Interviewer: The binder is a nanobody, and its target is a DUF4404 domain-containing protein from a Chthoniobacterales bacterium.

Target sequence: MRSIRRTEARSPTTMIEDRIEVIESTLVQAQNIPGDRKAELLKLVAELRSEVRKLAETHRDEASSIASFAEVSAHEVSRSQKNTQLAETALHGLHLSVQGLEESHPVIVGIVNRFATALSNMGL

Starting nanobody: EVQLQASGGGLVQAGGSLRLSCAASRSISSFLLVGWYRQAPGKQRELVASILPNGNTDYPDSVKGRFAISRDNAENTVYLQMNSLKPEDTAVYYCNTFERSGDDFWGQGTQVTVSS

Co-folded model of the target and the binder:
Amino acid sequence: MRSIRRTEARSPTTMIEDRIEVIESTLVQAQNIPGDRKAELLKLVAELRSEVRKLAETHRDEASSIASFAEVSAHEVSRSQKNTQLAETALHGLHLSVQGLEESHPVIVGIVNRFATALSNMGL
Amino acid sequence: EVQLQASGGGLVQAGGSLRLSCAASRSISSFLLVGWYRQAPGKQRELVASILPNGNTDYPDSVKGRFAISRDNAENTVYLQMNSLKPEDTAVYYCNTFERSGDDFWGQGTQVTVSS
């Protein structure tokens, strides 16, 4: 009877939330980020969580792409042995993930751009 | 909503120690970040200590080795132990907690004055 407890972990909204939690945990555990930059990034993650959740109610594919590229961007920027090309590619994907939302969803576009900038400022 | 009460400031001679306390009006066990900031006249507010949910702490180089942040979840209180104080540490000190929900709370400042 292995399938009884699988419902919530498989919903698209639950997967988006799981990705945001991975971003938060990645930044909390990163040892190469000064505390003031870490505080800034964690505040942006909280804003991102709120706005991605709202976007997912009407634009689930876009919300999922934003969460996915944000997760990869945080990973590649915070790893100890950086791959600059992967980090730059991930940040580019994050910028593309909000393309087309500028007029209809300016708040999430702003948060994603600030998050990408804050990640880039950690020495890409 | 969280109310934060900072205390423990005062006048101390260089080389001395102070311990600041920040009492929260309710449990802070769910906080994402707790920090101590300071602001000297004419300066920007700067982070001088932080503690994260995993227990990791961080300090800028200017205070590393001299300051220690800690928390007591049973008393809903965060502490800043300040040792080997210098005149450059003179400032108003503020505690801050940031919840995972995005809510940002600040205590009232407590003045620390270090005389030479």
């Amino acid at each position: 009877m292995r399938s009884i407890r699988r419902t919530e972990a498989r919903s698209p909204t639950t997967m988006i939330e799981d990705r945001i939690e991975v971003i938060e945990s990645t930044l909390v555990q990163a040892q190469n980020i000064p505390g003031d930059r870490k505080a800034e990034l964690l505040k942006l993650v909280a804003e991102l969580r709120s706005e991605v959740r709202k976007l997912a109610e009407t634009h689930r594919d876009e919300a999922s792409s934003i969460a996915s590229f944000a997760e990869v961007s945080a990973h590649e920027v915070s790893r100890s042995q950086k791959n600059t090309q992967l980090a730059e590619t991930a940040l580019h994907g994050l910028h593309l993930s909000v393309q087309g939302l500028e007029e209809s969803h300016p708040v999430i576009v702003g948060i994603v751009n600030r998050f990408a900038t804050a990640l880039s400022n950690m020495g890409l | 909503e969280v109310q934060l009460q900072a205390s423990g400031g005062g006048l101390v001679q260089a080389g001395g120690s102070l311990r600041l306390s920040c009492a929260a009006s309710r449990s802070i066990s769910s906080f994402l970040l707790v920090g101590w900031y300071r602001q000297a006249p004419g300066k920007q507010r700067e982070l001088v200590a932080s503690i994260l949910p995993n227990g990791n702490t961080d300090y800028p180089d200017s205070v590393k080795g001299r300051f220690a942040i800690s928390r007591d979840n049973a008393e809903n209180t965060v502490y800043l132990q300040m040792n080997s104080l210098k005149p450059e540490d003179t400032a108003v000190y503020y505690c801050n907690t940031f919840e995972r929900s995005g809510d940002d709370f600040w205590g009232q400042g407590t003045q620390v004055t270090v005389s030479s």

How does the starting design sit?

Designer: It lies against a helical surface. The structures are models, so every effect on binding is a prediction rather than a measurement. Residues are numbered sequentially along each chain, not by an antibody scheme.

In the nanobody's CDR1, Leu32 rests against target Glu24 and Leu42, and Leu33 against Ala39. Framework Leu47 meets target Gly35 and Asp36. In CDR2, Leu52 and Asn54 share target Val28, while Asp58 hydrogen-bonds to the backbone of Gly35. In CDR3, Phe98 covers target Leu42 and Lys43, and Arg100 and Asp104 form salt bridges with Glu24 and Lys43, respectively.

Interviewer: What does N54H+N56W do?

Designer: It scores below the starting design. Asn54 lies against target Val28, which Asn56 only grazes. With rings at both CDR2 positions, the mutant has no reliable modeled placement. Crowding is possible, but the two effects can't be separated.

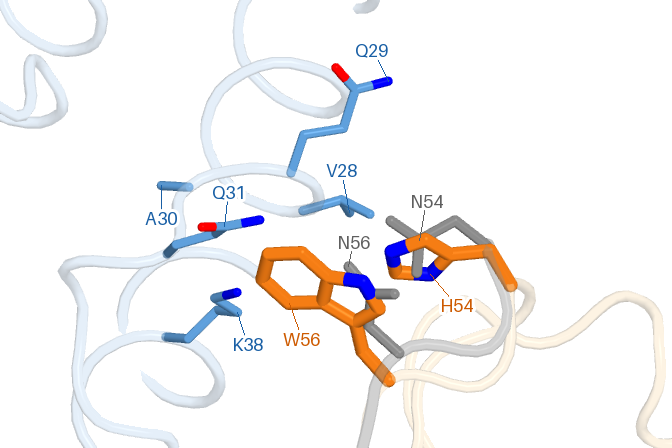
N54H+N56W near target Val28, Gln29 and Lys38, with old side chains gray, new ones orange and target residues blue. Only one of the repeated predictions is pictured each time, with dashes for its possible hydrogen bonds; a bond that most other predictions lack is treated as absent in the text.

Interviewer: And N54H alone?

Designer: Predicted affinity decreases. This mutation is enough by itself to make the binding arrangement uncertain, which suggests that a compact amide suits the spot beside target Val28 better than an imidazole ring.

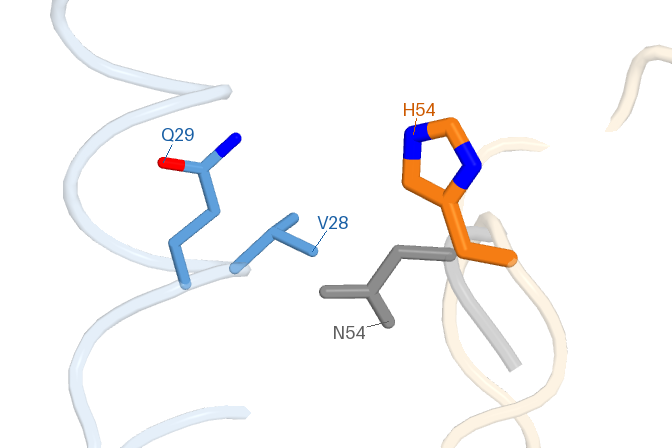
N54H beside target Val28 and Gln29.

Interviewer: How about L52R+N54S?

Designer: Computed binding goes down. Leu52 contacts target Val28 and Lys38, so arginine could bring positive charge close to that lysine, while serine shortens the neighboring side chain at Val28. Without a dependable model of the complex, either explanation is tentative.

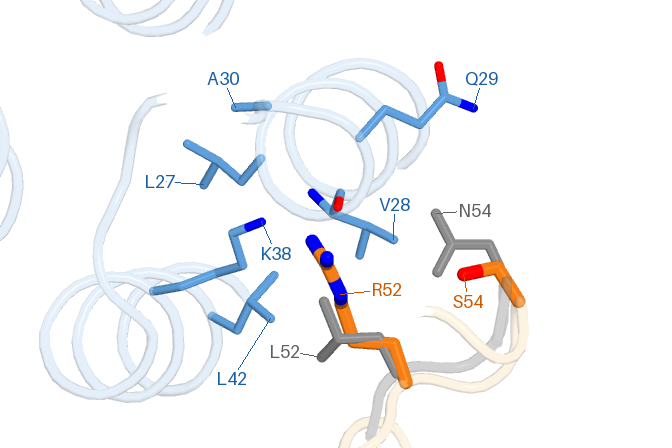
L52R+N54S overlaid on the starting pose, near target Val28, Lys38 and Leu42.

Interviewer: What happens with S50A?

Designer: The mutant scores below the start. Ser50 in CDR2 only brushes target Gly35, yet removing its hydroxyl leaves the placement unresolved. So faint a contact doesn't explain the result.

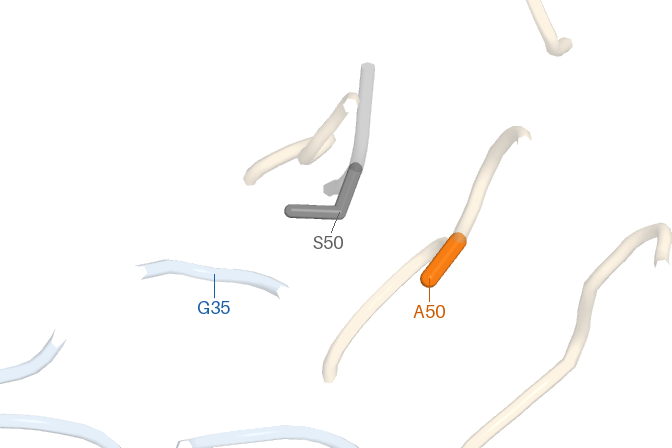
S50A next to target Gly35.

Interviewer: What about L52W+D58I+F98Q+D104E?

Designer: Predicted affinity decreases, and no convincing complex emerges. Isoleucine can't make Asp58's side-chain hydrogen bond to target Gly35, and glutamine replaces the ring over Leu42 and Lys43. The side chains facing target Val28 and Lys43 also grow, so no single mutation can be blamed.

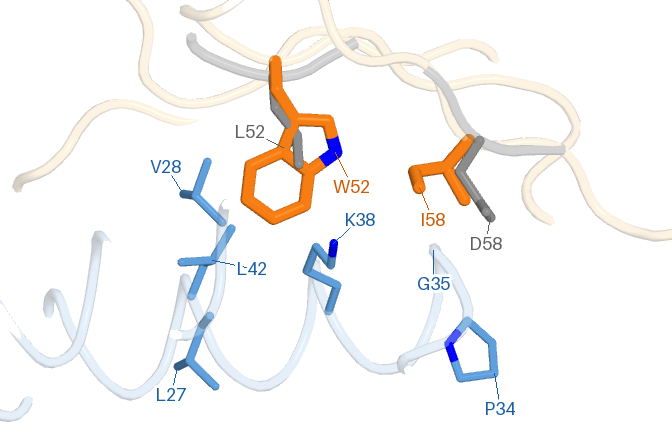
L52W and D58I superimposed on the starting pose, with target Val28, Gly35, Lys38 and Leu42.

Interviewer: Where does L32N+L33I+N56P+D58Y land?

Designer: It scores below the starting design, with its orientation in doubt. Asparagine puts a polar group where leucine meets target Leu42, and tyrosine replaces the small acid at Gly35. Isoleucine reshapes the contact with target Ala39, and proline constrains CDR2. Any of these might contribute.

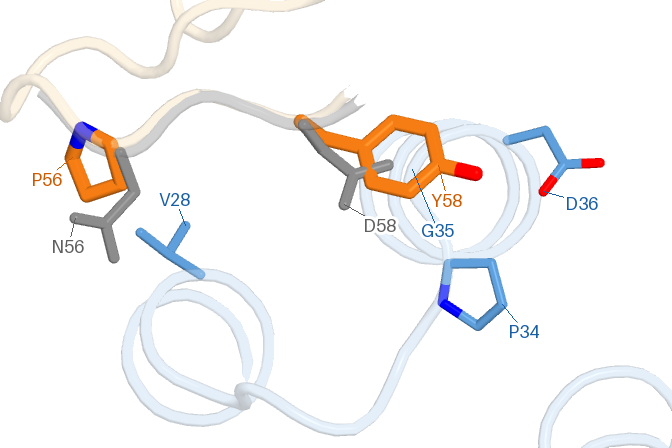
D58Y and N56P set on the starting pose, near target Val28, Gly35 and Asp36.

Interviewer: What is the effect of F98D?

Designer: Computed binding goes down. Phe98 lies across target Leu42 and Lys43. Aspartate could in principle pair with the lysine, but the model finds no settled arrangement. I infer that this patch needs nonpolar cover more than another charge.

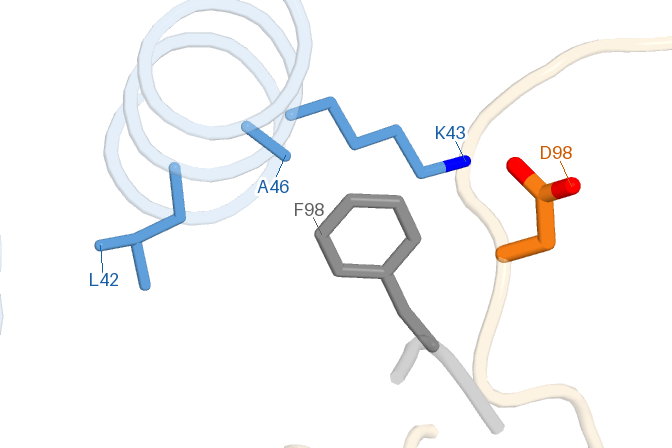
F98D placed on the starting pose, facing target Leu42, Lys43 and Ala46.

Interviewer: And L33I+D58W+F98E+D104L?

Designer: Predicted affinity decreases, with no trustworthy pose. An acid again replaces Phe98, consistent with F98D. But this mutant also gives up the salt bridge to target Lys43, puts a large ring by Gly35 and changes the branching at Ala39, so the cause stays open.

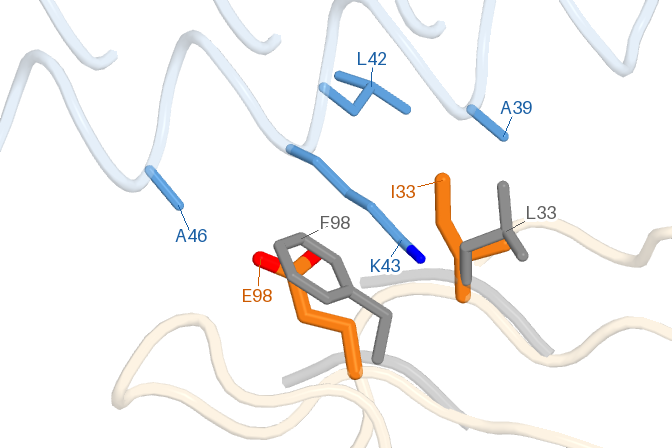
F98E and L33I overlaid on the starting pose, with target Ala39, Leu42, Lys43 and Ala46.

Interviewer: How does R100Q fare?

Designer: It scores below the start, and its position on the target is uncertain. Arg100 pairs with target Glu24 but also sits near the like-charged Arg49. Neutral glutamine would remove both attraction and repulsion, so the salt bridge seems worth that awkward neighbor.

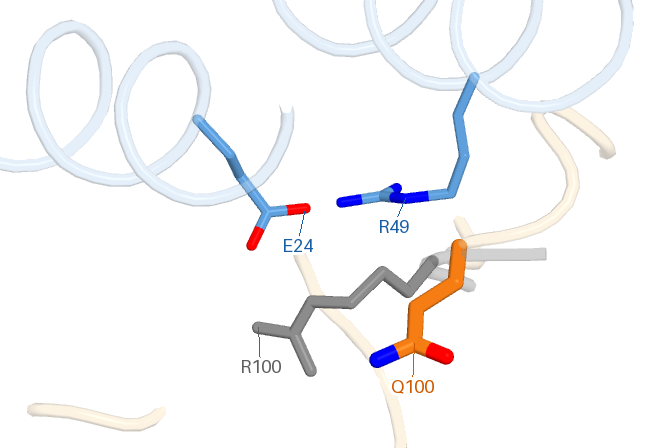
R100Q superimposed on the starting pose, near target Glu24 and Arg49.

Interviewer: What comes of L32G+S50Y+N54H+G102L?

Designer: Computed binding goes down, without a clear docking arrangement. N54H is already unfavorable alone. Glycine also removes the side chain that meets target Glu24 and Leu42, while tyrosine and leucine add bulk where the nanobody only skims Gly35 and Ala46.

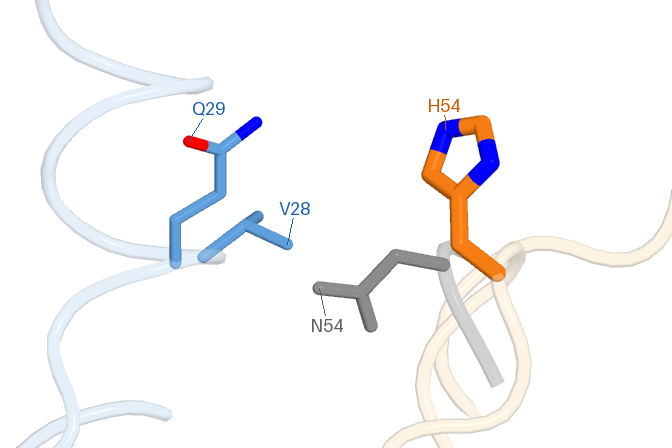
N54H from this mutant, set on the starting pose beside target Val28 and Gln29.

Interviewer: What about N56S+D58E+R100H+D104S?

Designer: Predicted affinity decreases. Histidine is shorter than arginine and mostly neutral, and serine at 104 is uncharged, so the salt bridges to target Glu24 and Lys43 are probably forfeited. The pose is too uncertain to confirm that, or to judge the CDR2 changes.

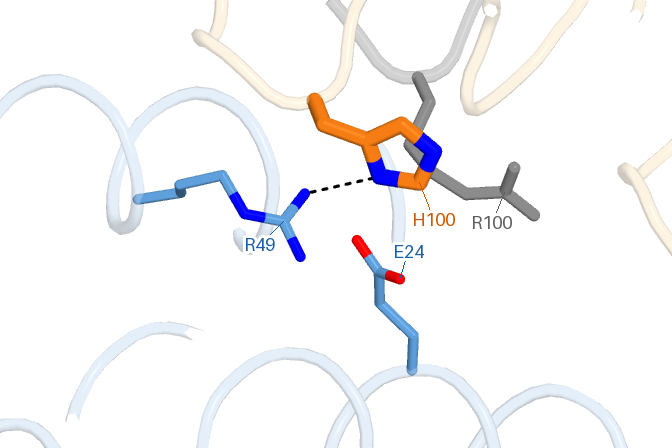
R100H with target Glu24 and Arg49.

Interviewer: What does D58N do by itself?

Designer: It scores below the starting design, with no firm placement. Asparagine is about the same size as aspartate and could still hydrogen-bond near target Gly35. That suggests the carboxylate matters, through its charge or its particular way of accepting hydrogen bonds.

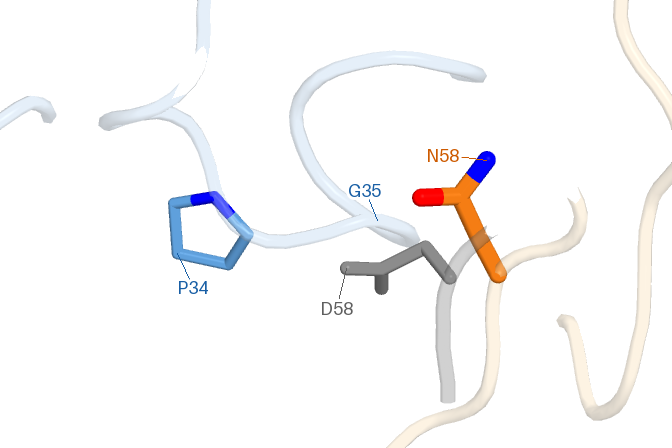
D58N beside target Pro34 and Gly35.

Interviewer: And L32G+L52N?

Designer: Computed binding goes down, and the complex is poorly defined. Both leucines supply nonpolar surface, one toward target Leu42 and the other toward Val28. Losing it is a plausible cause, though their shares are unknown.

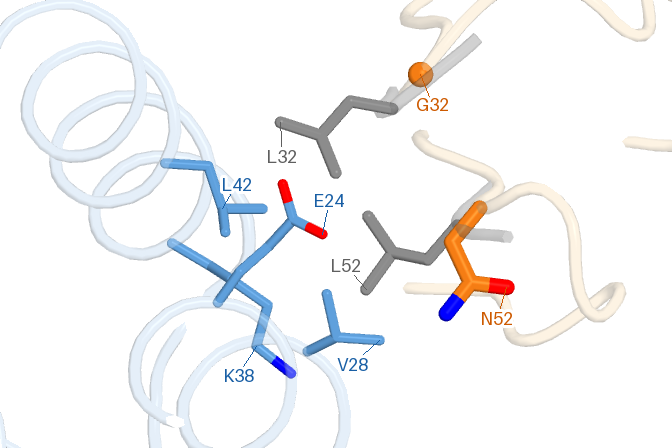
L32G+L52N overlaid on the starting pose, with target Glu24, Val28, Lys38 and Leu42.

Interviewer: How does L32K+N54D+D58F+G102A compare?

Designer: The mutant scores below the start and lacks a credible pose. Lysine might reach target Glu24, but it also brings charge toward Leu42, as aspartate does toward Val28. Phenylalanine removes the acid at Gly35, and alanine adds a methyl near Ala46. Their effects are entangled.

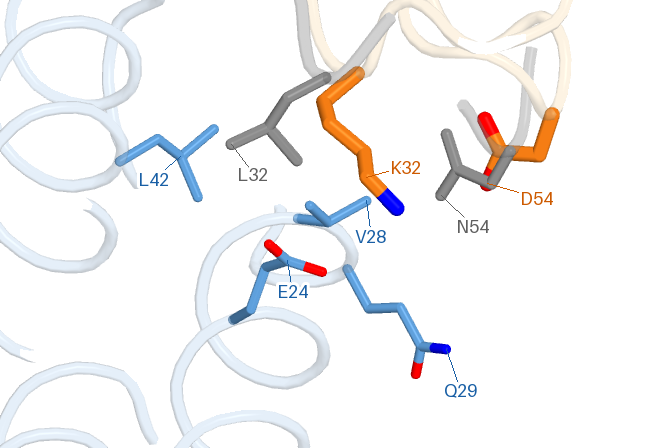
L32K and N54D placed on the starting pose, near target Glu24, Val28 and Leu42.

Interviewer: What happens with S101D?

Designer: Predicted affinity increases sharply. Ser101 in CDR3 has no consistent contact with the target, whereas aspartate forms a salt bridge with target Arg53. As this is the only mutation, it earns the credit, probably by giving an idle position a complementary charge. This mutant becomes the current lead.

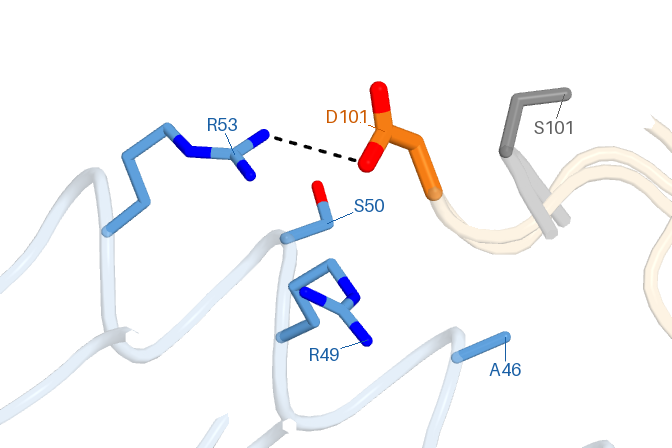
S101D with target Ala46, Arg49, Ser50 and Arg53.

Interviewer: What does adding L52Y+E99D do?

Designer: It scores far above the current lead. In the S101D design, Leu52 contacts only target Val28, while tyrosine spans Val28, Lys38 and Leu42. Its ring plausibly suits those nonpolar side chains and the lysine's hydrocarbon stem. Nanobody Asp58 also trades its hydrogen bond to Gly35 for a salt bridge with Lys38.

Position 99 merely grazes target Ala46 before and after, so tyrosine looks the likelier contributor, though neither mutation is tested alone. Both are carried forward with S101D.

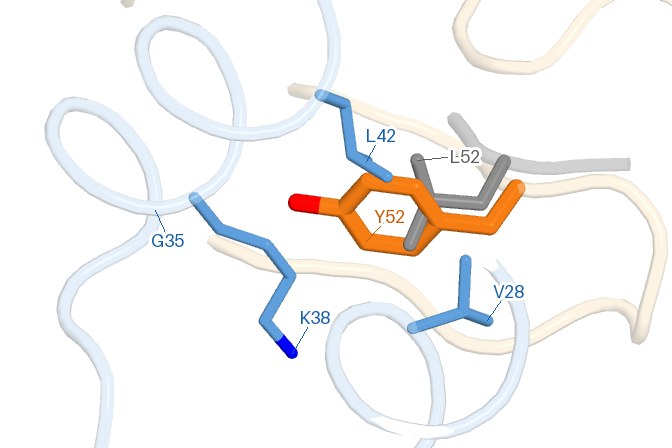
L52Y among target Val28, Gly35, Lys38 and Leu42.

Interviewer: And Y52M+D58G on that background?

Designer: Computed binding goes down steeply from the current lead. Methionine still reaches target Val28, Lys38 and Leu42, but glycine loses the Lys38 salt bridge and makes only glancing contact with Gly35 and Asp36. That points toward the missing acid, in keeping with D58N, although losing the aromatic ring may also cost something. Tyr52 and Asp58 stay.

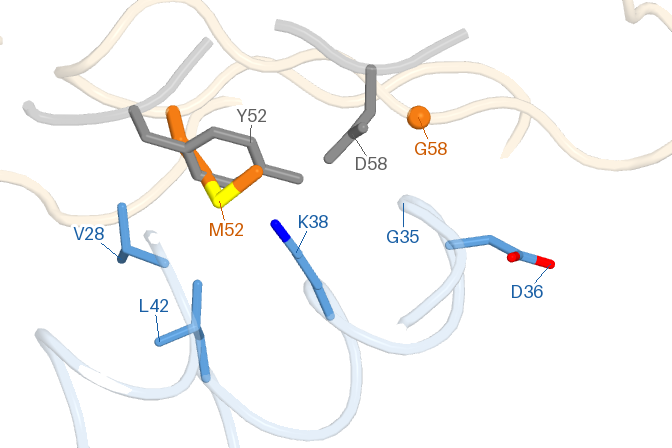
Y52M+D58G near target Val28, Gly35, Asp36, Lys38 and Leu42.

Interviewer: What about L32I+V34I+P53N+D104E?

Designer: Predicted affinity increases over the current lead. There, Leu32 contacts only target Glu24, and isoleucine reaches Leu42 as well. Asn53 lightly touches target Val28, where proline has no regular contact. Position 34 stays off the interface, and position 104 rests against target Lys43 with either acid. Nanobody Asp101 also gains contact with target Ser50.

Closer nonpolar packing may help, but the gain belongs to the whole set, and all four mutations are kept.

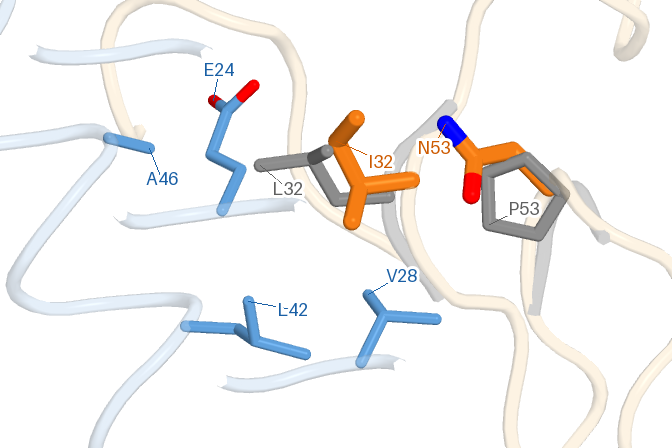
L32I and P53N with target Glu24, Val28, Leu42 and Ala46.

Interviewer: Which design comes out best overall?

Designer: That one, carrying L32I+V34I+L52Y+P53N+E99D+S101D+D104E. It scores far above the start, and its interface is modeled with confidence.

Final nanobody: EVQLQASGGGLVQAGGSLRLSCAASRSISSFILIGWYRQAPGKQRELVASIYNNGNTDYPDSVKGRFAISRDNAENTVYLQMNSLKPEDTAVYYCNTFDRDGDEFWGQGTQVTVSS

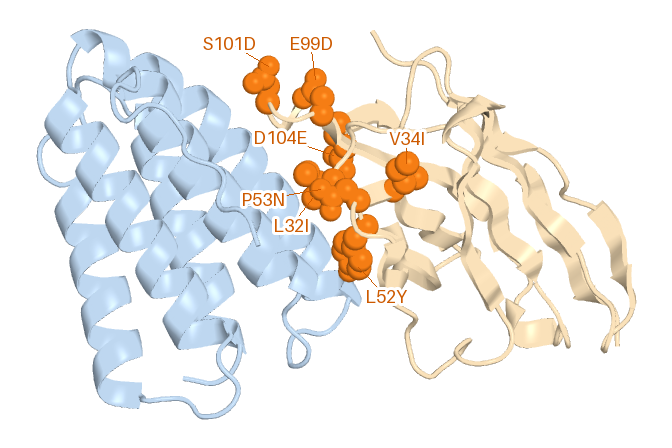
The whole final complex, with the target pale blue, the nanobody pale orange and side chains that differ from the start as orange spheres.

Interviewer: So what does this target want from a binder?

Designer: The predictions favor a nonpolar center flanked by matched charges. The nanobody's Ile32, Tyr52 and Phe98 converge on target Leu42, suggesting a branched hydrophobic side chain at 32 and aromatic rings at 52 and 98. Tyr52 extends that cover to target Val28, beside the compact Asn54, and Phe98 extends it to Lys43 and Ala46. Leu33 and Leu47 fill in against target Ala39 and Asp36.

Around that center, they favor aspartate at 58 for target Lys38, arginine at 100 for Glu24, and aspartate at 101 for Arg53, the clearest single gain. Glu104 lies against target Lys43, though without a salt bridge in the final model.

They argue against neutralizing 58 or 100, putting an acid at 98 or histidine at 54, and swapping Ser50 for alanine. Tiny or strongly polar replacements at 32 and 52 also look unpromising, although that evidence comes only from combined mutations.